Biochemist: How does a small protein grip a site made of an exposed strand edge, which needs hydrogen-bond partners, and a sheet face that mixes greasy and polar side chains? That is the problem posed by this DUF4286 family protein from Duncaniella.

The target sequence, possibly one domain of the protein: MTILNTTYYVHETVDAEFRRWVTDVYFPSALNIGGLVKPVFARISMPPQEGMSGYAVQLMAENKETAELWHDNHAADLRAKLSGLMGEKMLFFTTYMEILNP

The starting binder, a 91-residue minibinder: SKKDKGKGVLKVTVKIDLDEGTKIEFSATSNNKKQMAKILELMMQLMPFQIEQLLAASGKPSLKDDKVLKQAEEAKEKLEKAAEELKKELQ

Modelled complex:
Amino acid sequence: MTILNTTYYVHETVDAEFRRWVTDVYFPSALNIGGLVKPVFARISMPPQEGMSGYAVQLMAENKETAELWHDNHAADLRAKLSGLMGEKMLFFTTYMEILNP
Amino acid sequence: SKKDKGKGVLKVTVKIDLDEGTKIEFSATSNNKKQMAKILELMMQLMPFQIEQLLAASGKPSLKDDKVLKQAEEAKEKLEKAAEELKKELQ
């Protein structure tokens, strides 16, 4: 199992639009097209960034390859449209967490 | 790591093997050096928390394992060097 986590920090002026994008665009695409499951959308308290809200946006994939394919082929296009609108008001990085079940 | 030439896209990838089959990889992409430097600083600050989250989810001991600590420190040094190089290029 692999967790696909994307960490976002977004400026307050685009915060509501970002949250709508996650729920109305990103998660539906992941669940319906990407074969991903178990969405988690959480607020991050640390580290604080003045004027920005932090978020963890998570999905679970069968393996890293499944998560990477969706991330590189579909999520990148969706995020590029959002990033073009928000510019410097949105920062993000991605973390893949591979878990072996004993 | 592959570079994305011809599009002005910067990419940084750091991978840590915590245990057999338990791995974490951090990745950032940006077309802006100032933005990338900020992202790398946030990544370094959040790295310990995300490693601890993975260890907890896997039922593994905390970061006191010497091999895990060494890999985490090496990853942090790589990110620090990359961020420093970007800051110098902005001066």

Structural biologist: All structures and outcomes here are computed, not measured. The binder's second strand pairs with the target's Thr94, Tyr96 and Glu98, while its first helix covers the target's Leu91, Phe93 and Met97. Each candidate carries one swap in the binder and is compared with the working design, the best so far.

Biochemist: Would valine in place of Ser27 be expected to raise or lower binding?

Structural biologist: Neither, most likely. Both residues pair through their backbone with the target's Thr94. Valine adds packing on the target's Tyr96, but the binder's Glu25 loses its own, perhaps an even trade.

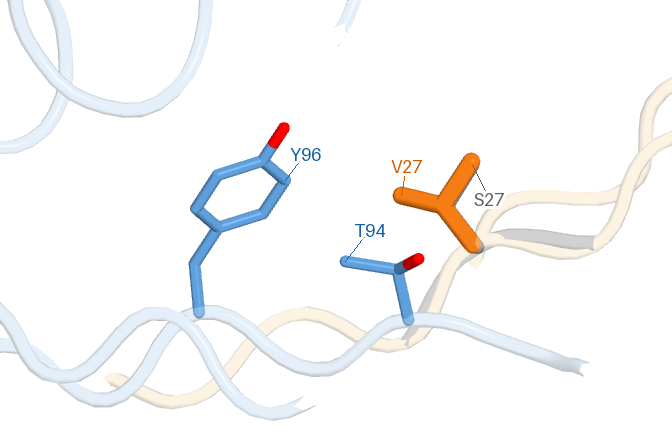
Valine in place of Ser27 near Thr94 and Tyr96, with the old side chain gray, the new one orange and target residues blue. In every panel, a dashed line is a polar contact in that particular model; a bond that most other predictions lack is treated as absent in the text.

Biochemist: Does glutamine in place of Glu25, on the same strand, raise predicted binding?

Structural biologist: It doesn't; the prediction is flat. A salt bridge to the target's Lys64 becomes a hydrogen bond, and the like charge near its Glu68 disappears. Lost attraction and lost repulsion may cancel.

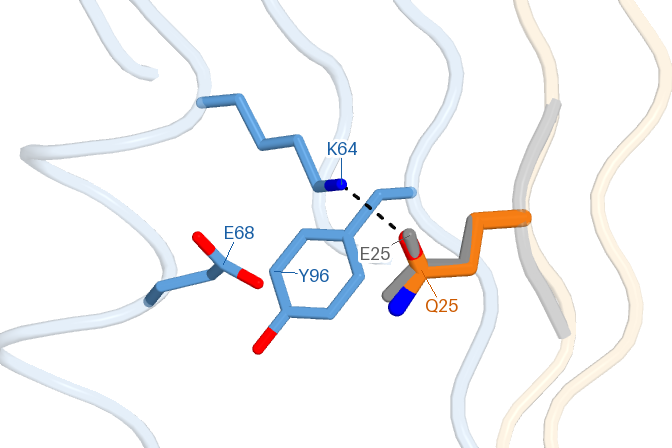
Glutamine in place of Glu25, with the target's Lys64, Glu68 and Tyr96.

Biochemist: Does serine in place of Gly6 improve on the working design?

Structural biologist: No, modelled binding is on a par. Neither residue makes lasting contact with the target from this loop.

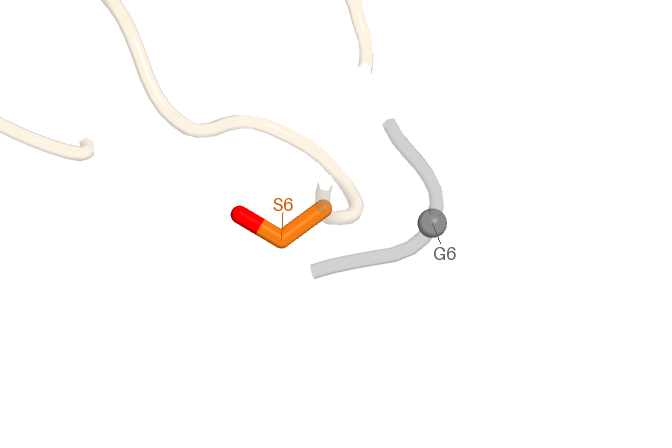
Serine in place of Gly6, with no target residue close enough to draw.

Biochemist: Which way would lysine in place of Ile39 move binding?

Structural biologist: Down, the prediction says. From the first helix, isoleucine rests on the target's Leu91 and Phe93. Lysine keeps Leu91 and hydrogen-bonds to the target's Phe92 backbone, but leaves Phe93. A charge probably suits this greasy patch poorly.

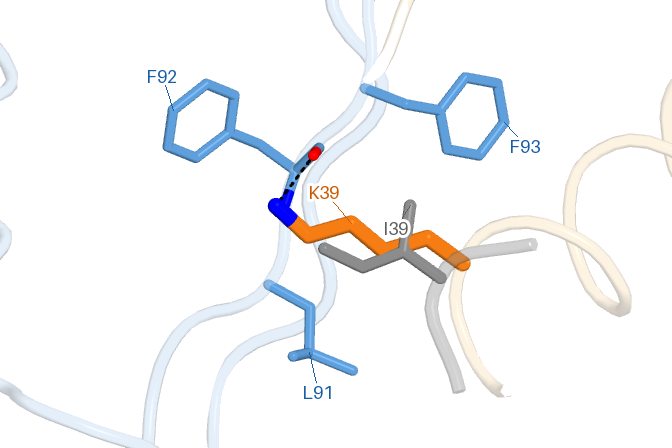
Lysine in place of Ile39, with the target's Leu91, Phe92 and Phe93.

Biochemist: Does isoleucine in place of Glu20 raise binding?

Structural biologist: It doesn't; computed binding stays level. Either loop residue only grazes the target's Leu100, and a few new contacts elsewhere bring no evident benefit.

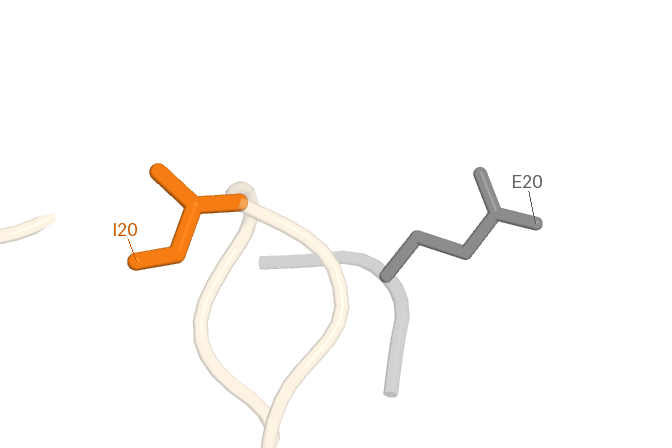
Isoleucine in place of Glu20, with the old binder overlaid on the new pose and no target residue close enough to draw.

Biochemist: Is the candidate with asparagine in place of Lys11 an improvement?

Structural biologist: No, it is predicted to bind about as well. Neither side chain engages the target from this spot on the first strand. The starting binder remains the working design.

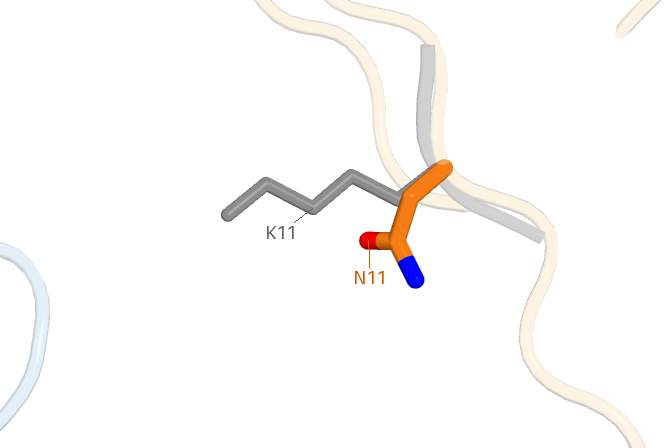
Asparagine in place of Lys11, with no target residue close enough to draw.

Biochemist: Would leucine in place of Lys15, along that strand, raise or lower binding?

Structural biologist: Lower it sharply, by prediction. Leucine removes a like charge near the target's Lys64, which ought to help, but makes no steady contact itself. Packing shifts elsewhere, with the binder's Ile24 leaving the target's Thr95, though the contacts don't explain so large a drop.

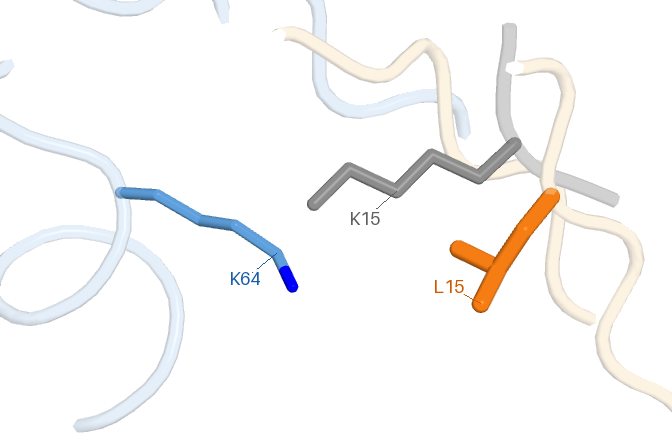
Leucine in place of Lys15, with the target's Lys64.

Biochemist: Does lysine in place of Leu46 raise binding?

Structural biologist: It doesn't; predicted binding falls steeply. Leucine, on the first helix, lies against the target's Pro47 and Phe93. Lysine exchanges Pro47 for the target's Tyr9, and farther along the helix, packing on the target's Met97 and Ile99 is lost. Burying a charge probably costs more than a new salt bridge, from the binder's Lys38 to the target's Glu88, repays.

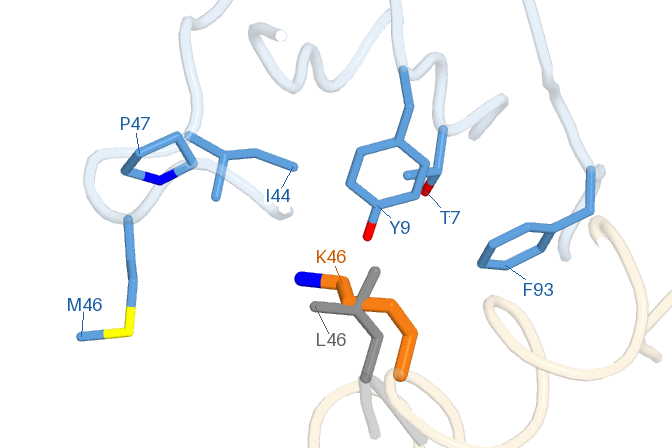
Lysine in place of Leu46, with target residues including Tyr9, Pro47 and Phe93.

Biochemist: Does lysine in place of Thr22 improve on the working design?

Structural biologist: Yes, predicted binding improves. Threonine, early in the second strand, hardly reaches the target's Glu98 and Leu100, whereas lysine's long chain lies against both. The binder's Leu18 and Ser58 also close on Leu100, with Ser58 hydrogen-bonding to its backbone, though the binder's Lys23 stops packing on Glu98. Enclosing that leucine plausibly explains the gain. This becomes the working design.

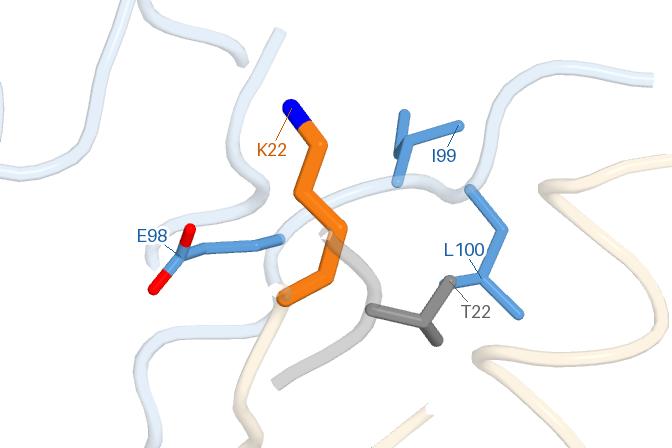
Lysine in place of Thr22, with the target's Glu98, Ile99 and Leu100.

Biochemist: Which way would asparagine in place of Ser58 move binding?

Structural biologist: Far down, in the model. From the first helix, asparagine keeps serine's hydrogen bond and packing with the target's Leu100, but the binder's Leu54 comes off the target's Ile99. Extra bulk may displace the helix, although the contacts change little for such a loss.

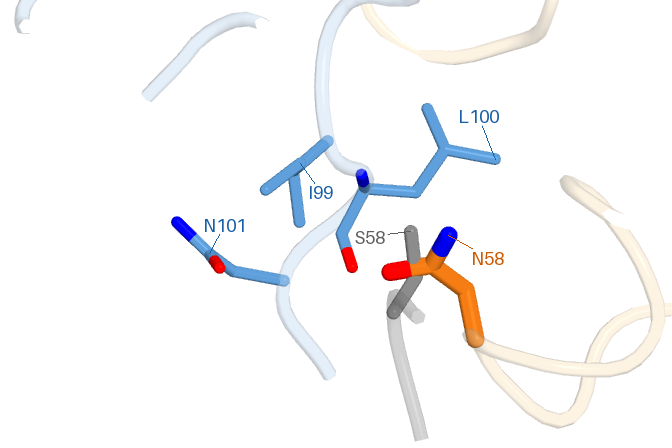
Asparagine in place of Ser58, with the target's Ile99, Leu100 and Asn101.

Biochemist: Does methionine in place of Gln45 raise binding?

Structural biologist: It doesn't; the prediction is about the same. Glutamine rests on the target's Pro47, while methionine only brushes the target's Met46, so this helix contact seems dispensable.

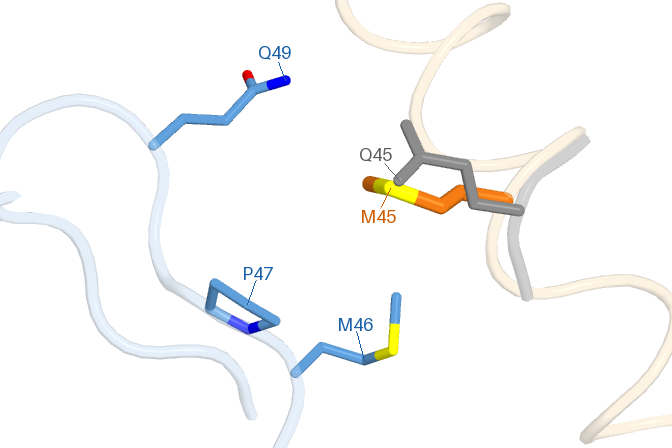
Methionine in place of Gln45, with the target's Met46, Pro47 and Gln49.

Biochemist: Is the candidate with leucine in place of Ser58 an improvement?

Structural biologist: No, modelled binding declines greatly. Leucine touches the target's Leu100 but cannot make serine's hydrogen bond, and the binder's Lys23 loses its backbone pairing with the target's Glu98. Since asparagine keeps serine's bond and also fares badly, size is the likelier shared cause.

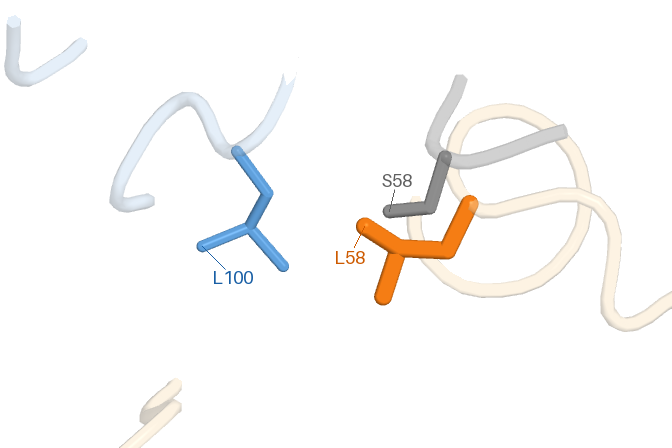
Leucine in place of Ser58 near the target's Leu100, with the old binder overlaid on the new pose.

Biochemist: Would leucine in place of Ala28 raise or lower binding?

Structural biologist: Lower it greatly, by prediction. Alanine, on the second strand, just grazes the target's Phe93. With leucine the complex cannot be placed reliably, so crowding is only a guess.

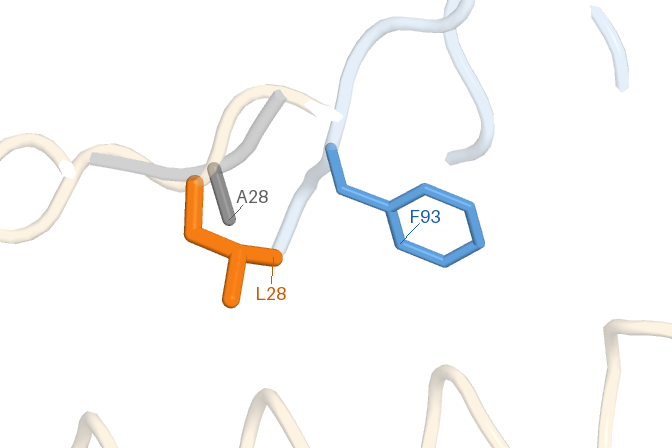
Leucine in place of Ala28, with the target's Phe93.

Biochemist: Does glutamine in place of Lys22 raise binding?

Structural biologist: It doesn't; predicted binding drops. Glutamine still touches the target's Leu100, but trades packing on its Glu98 for a hydrogen bond to that residue's backbone. The binder's Leu18 contact and Ser58 hydrogen bond with Leu100 vanish. Lysine seems to support this cluster better than glutamine or threonine.

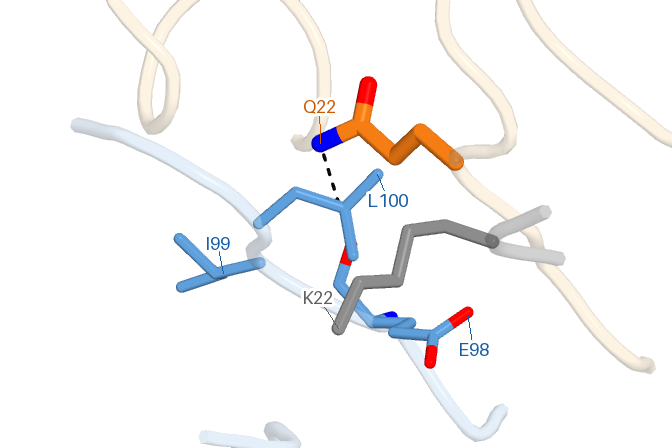
Glutamine in place of Lys22, with the target's Glu98, Ile99 and Leu100.

Biochemist: Does aspartate in place of Glu25 improve on the working design?

Structural biologist: No, computed binding is much weaker. The salt bridge to the target's Lys64 and pairing with its Tyr96 survive, but the binder's Ile24 loses the target's Thr95 and Met97. The shorter side chain may pull the strand out of position. Glutamine's earlier tolerance suggests that length matters more than charge.

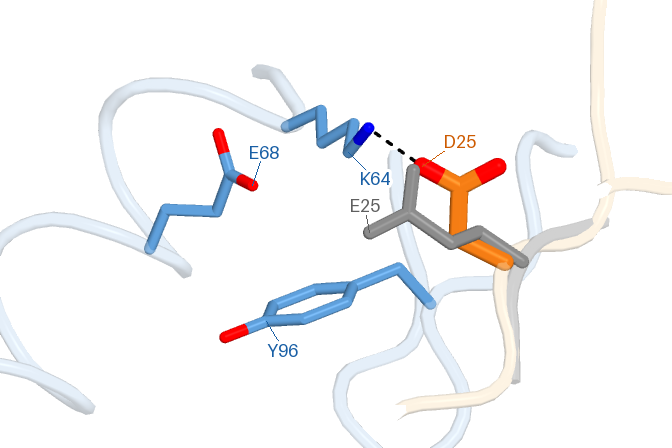
Aspartate in place of Glu25, with the target's Lys64, Glu68 and Tyr96.

Biochemist: Which way would isoleucine in place of Met44 move binding?

Structural biologist: Up, the prediction says, so the swap is kept. Neither residue steadily touches the target from the first helix, so contacts don't explain it. The binder's own packing might benefit.

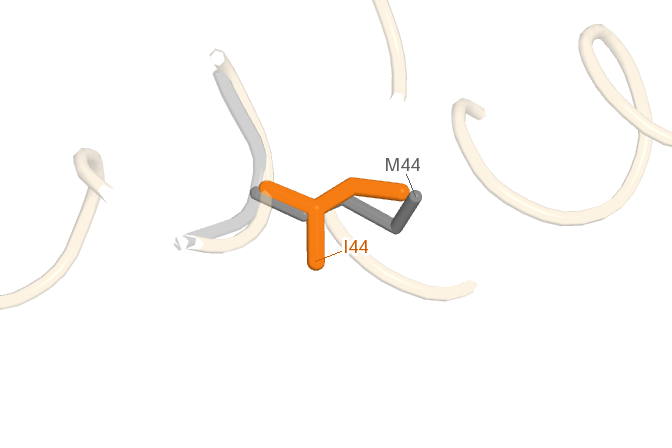
Isoleucine in place of Met44, with no target residue close enough to draw.

Biochemist: Which design comes out best overall?

Structural biologist: The one with lysine in place of Thr22 and isoleucine in place of Met44. It is predicted to bind better than the start, with a confidently modelled interface.

Its sequence: SKKDKGKGVLKVTVKIDLDEGKKIEFSATSNNKKQMAKILELMIQLMPFQIEQLLAASGKPSLKDDKVLKQAEEAKEKLEKAAEELKKELQ

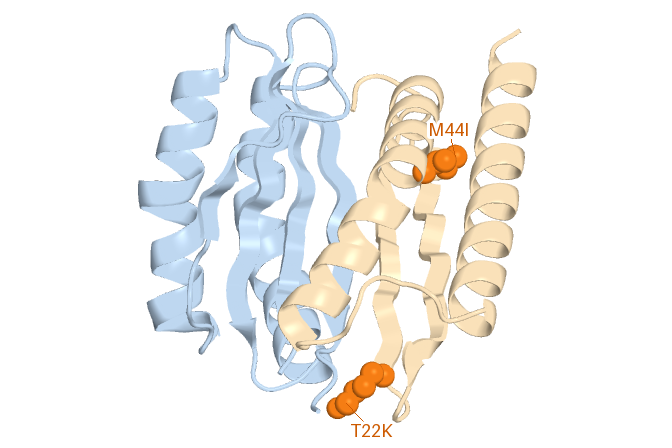
The final complex, with the target pale blue, the binder pale orange and the changed side chains as orange spheres.

Biochemist: What does this target want from a binder?

Structural biologist: The predictions favor a strand whose positions 23, 25 and 27 pair with the target's Glu98, Tyr96 and Thr94, with glutamate or glutamine at 25. They favor nonpolar side chains at binder positions 39 and 46, over the target's Leu91, Phe93 and Pro47. Around the target's Leu100, they favor a long lysine at 22 and a small serine at 58. Away from direct contact, they prefer isoleucine to methionine at 44 and lysine to leucine at 15. They disfavor charge on the greasy patch, a shortened side chain at 25, and added bulk at 28 or 58.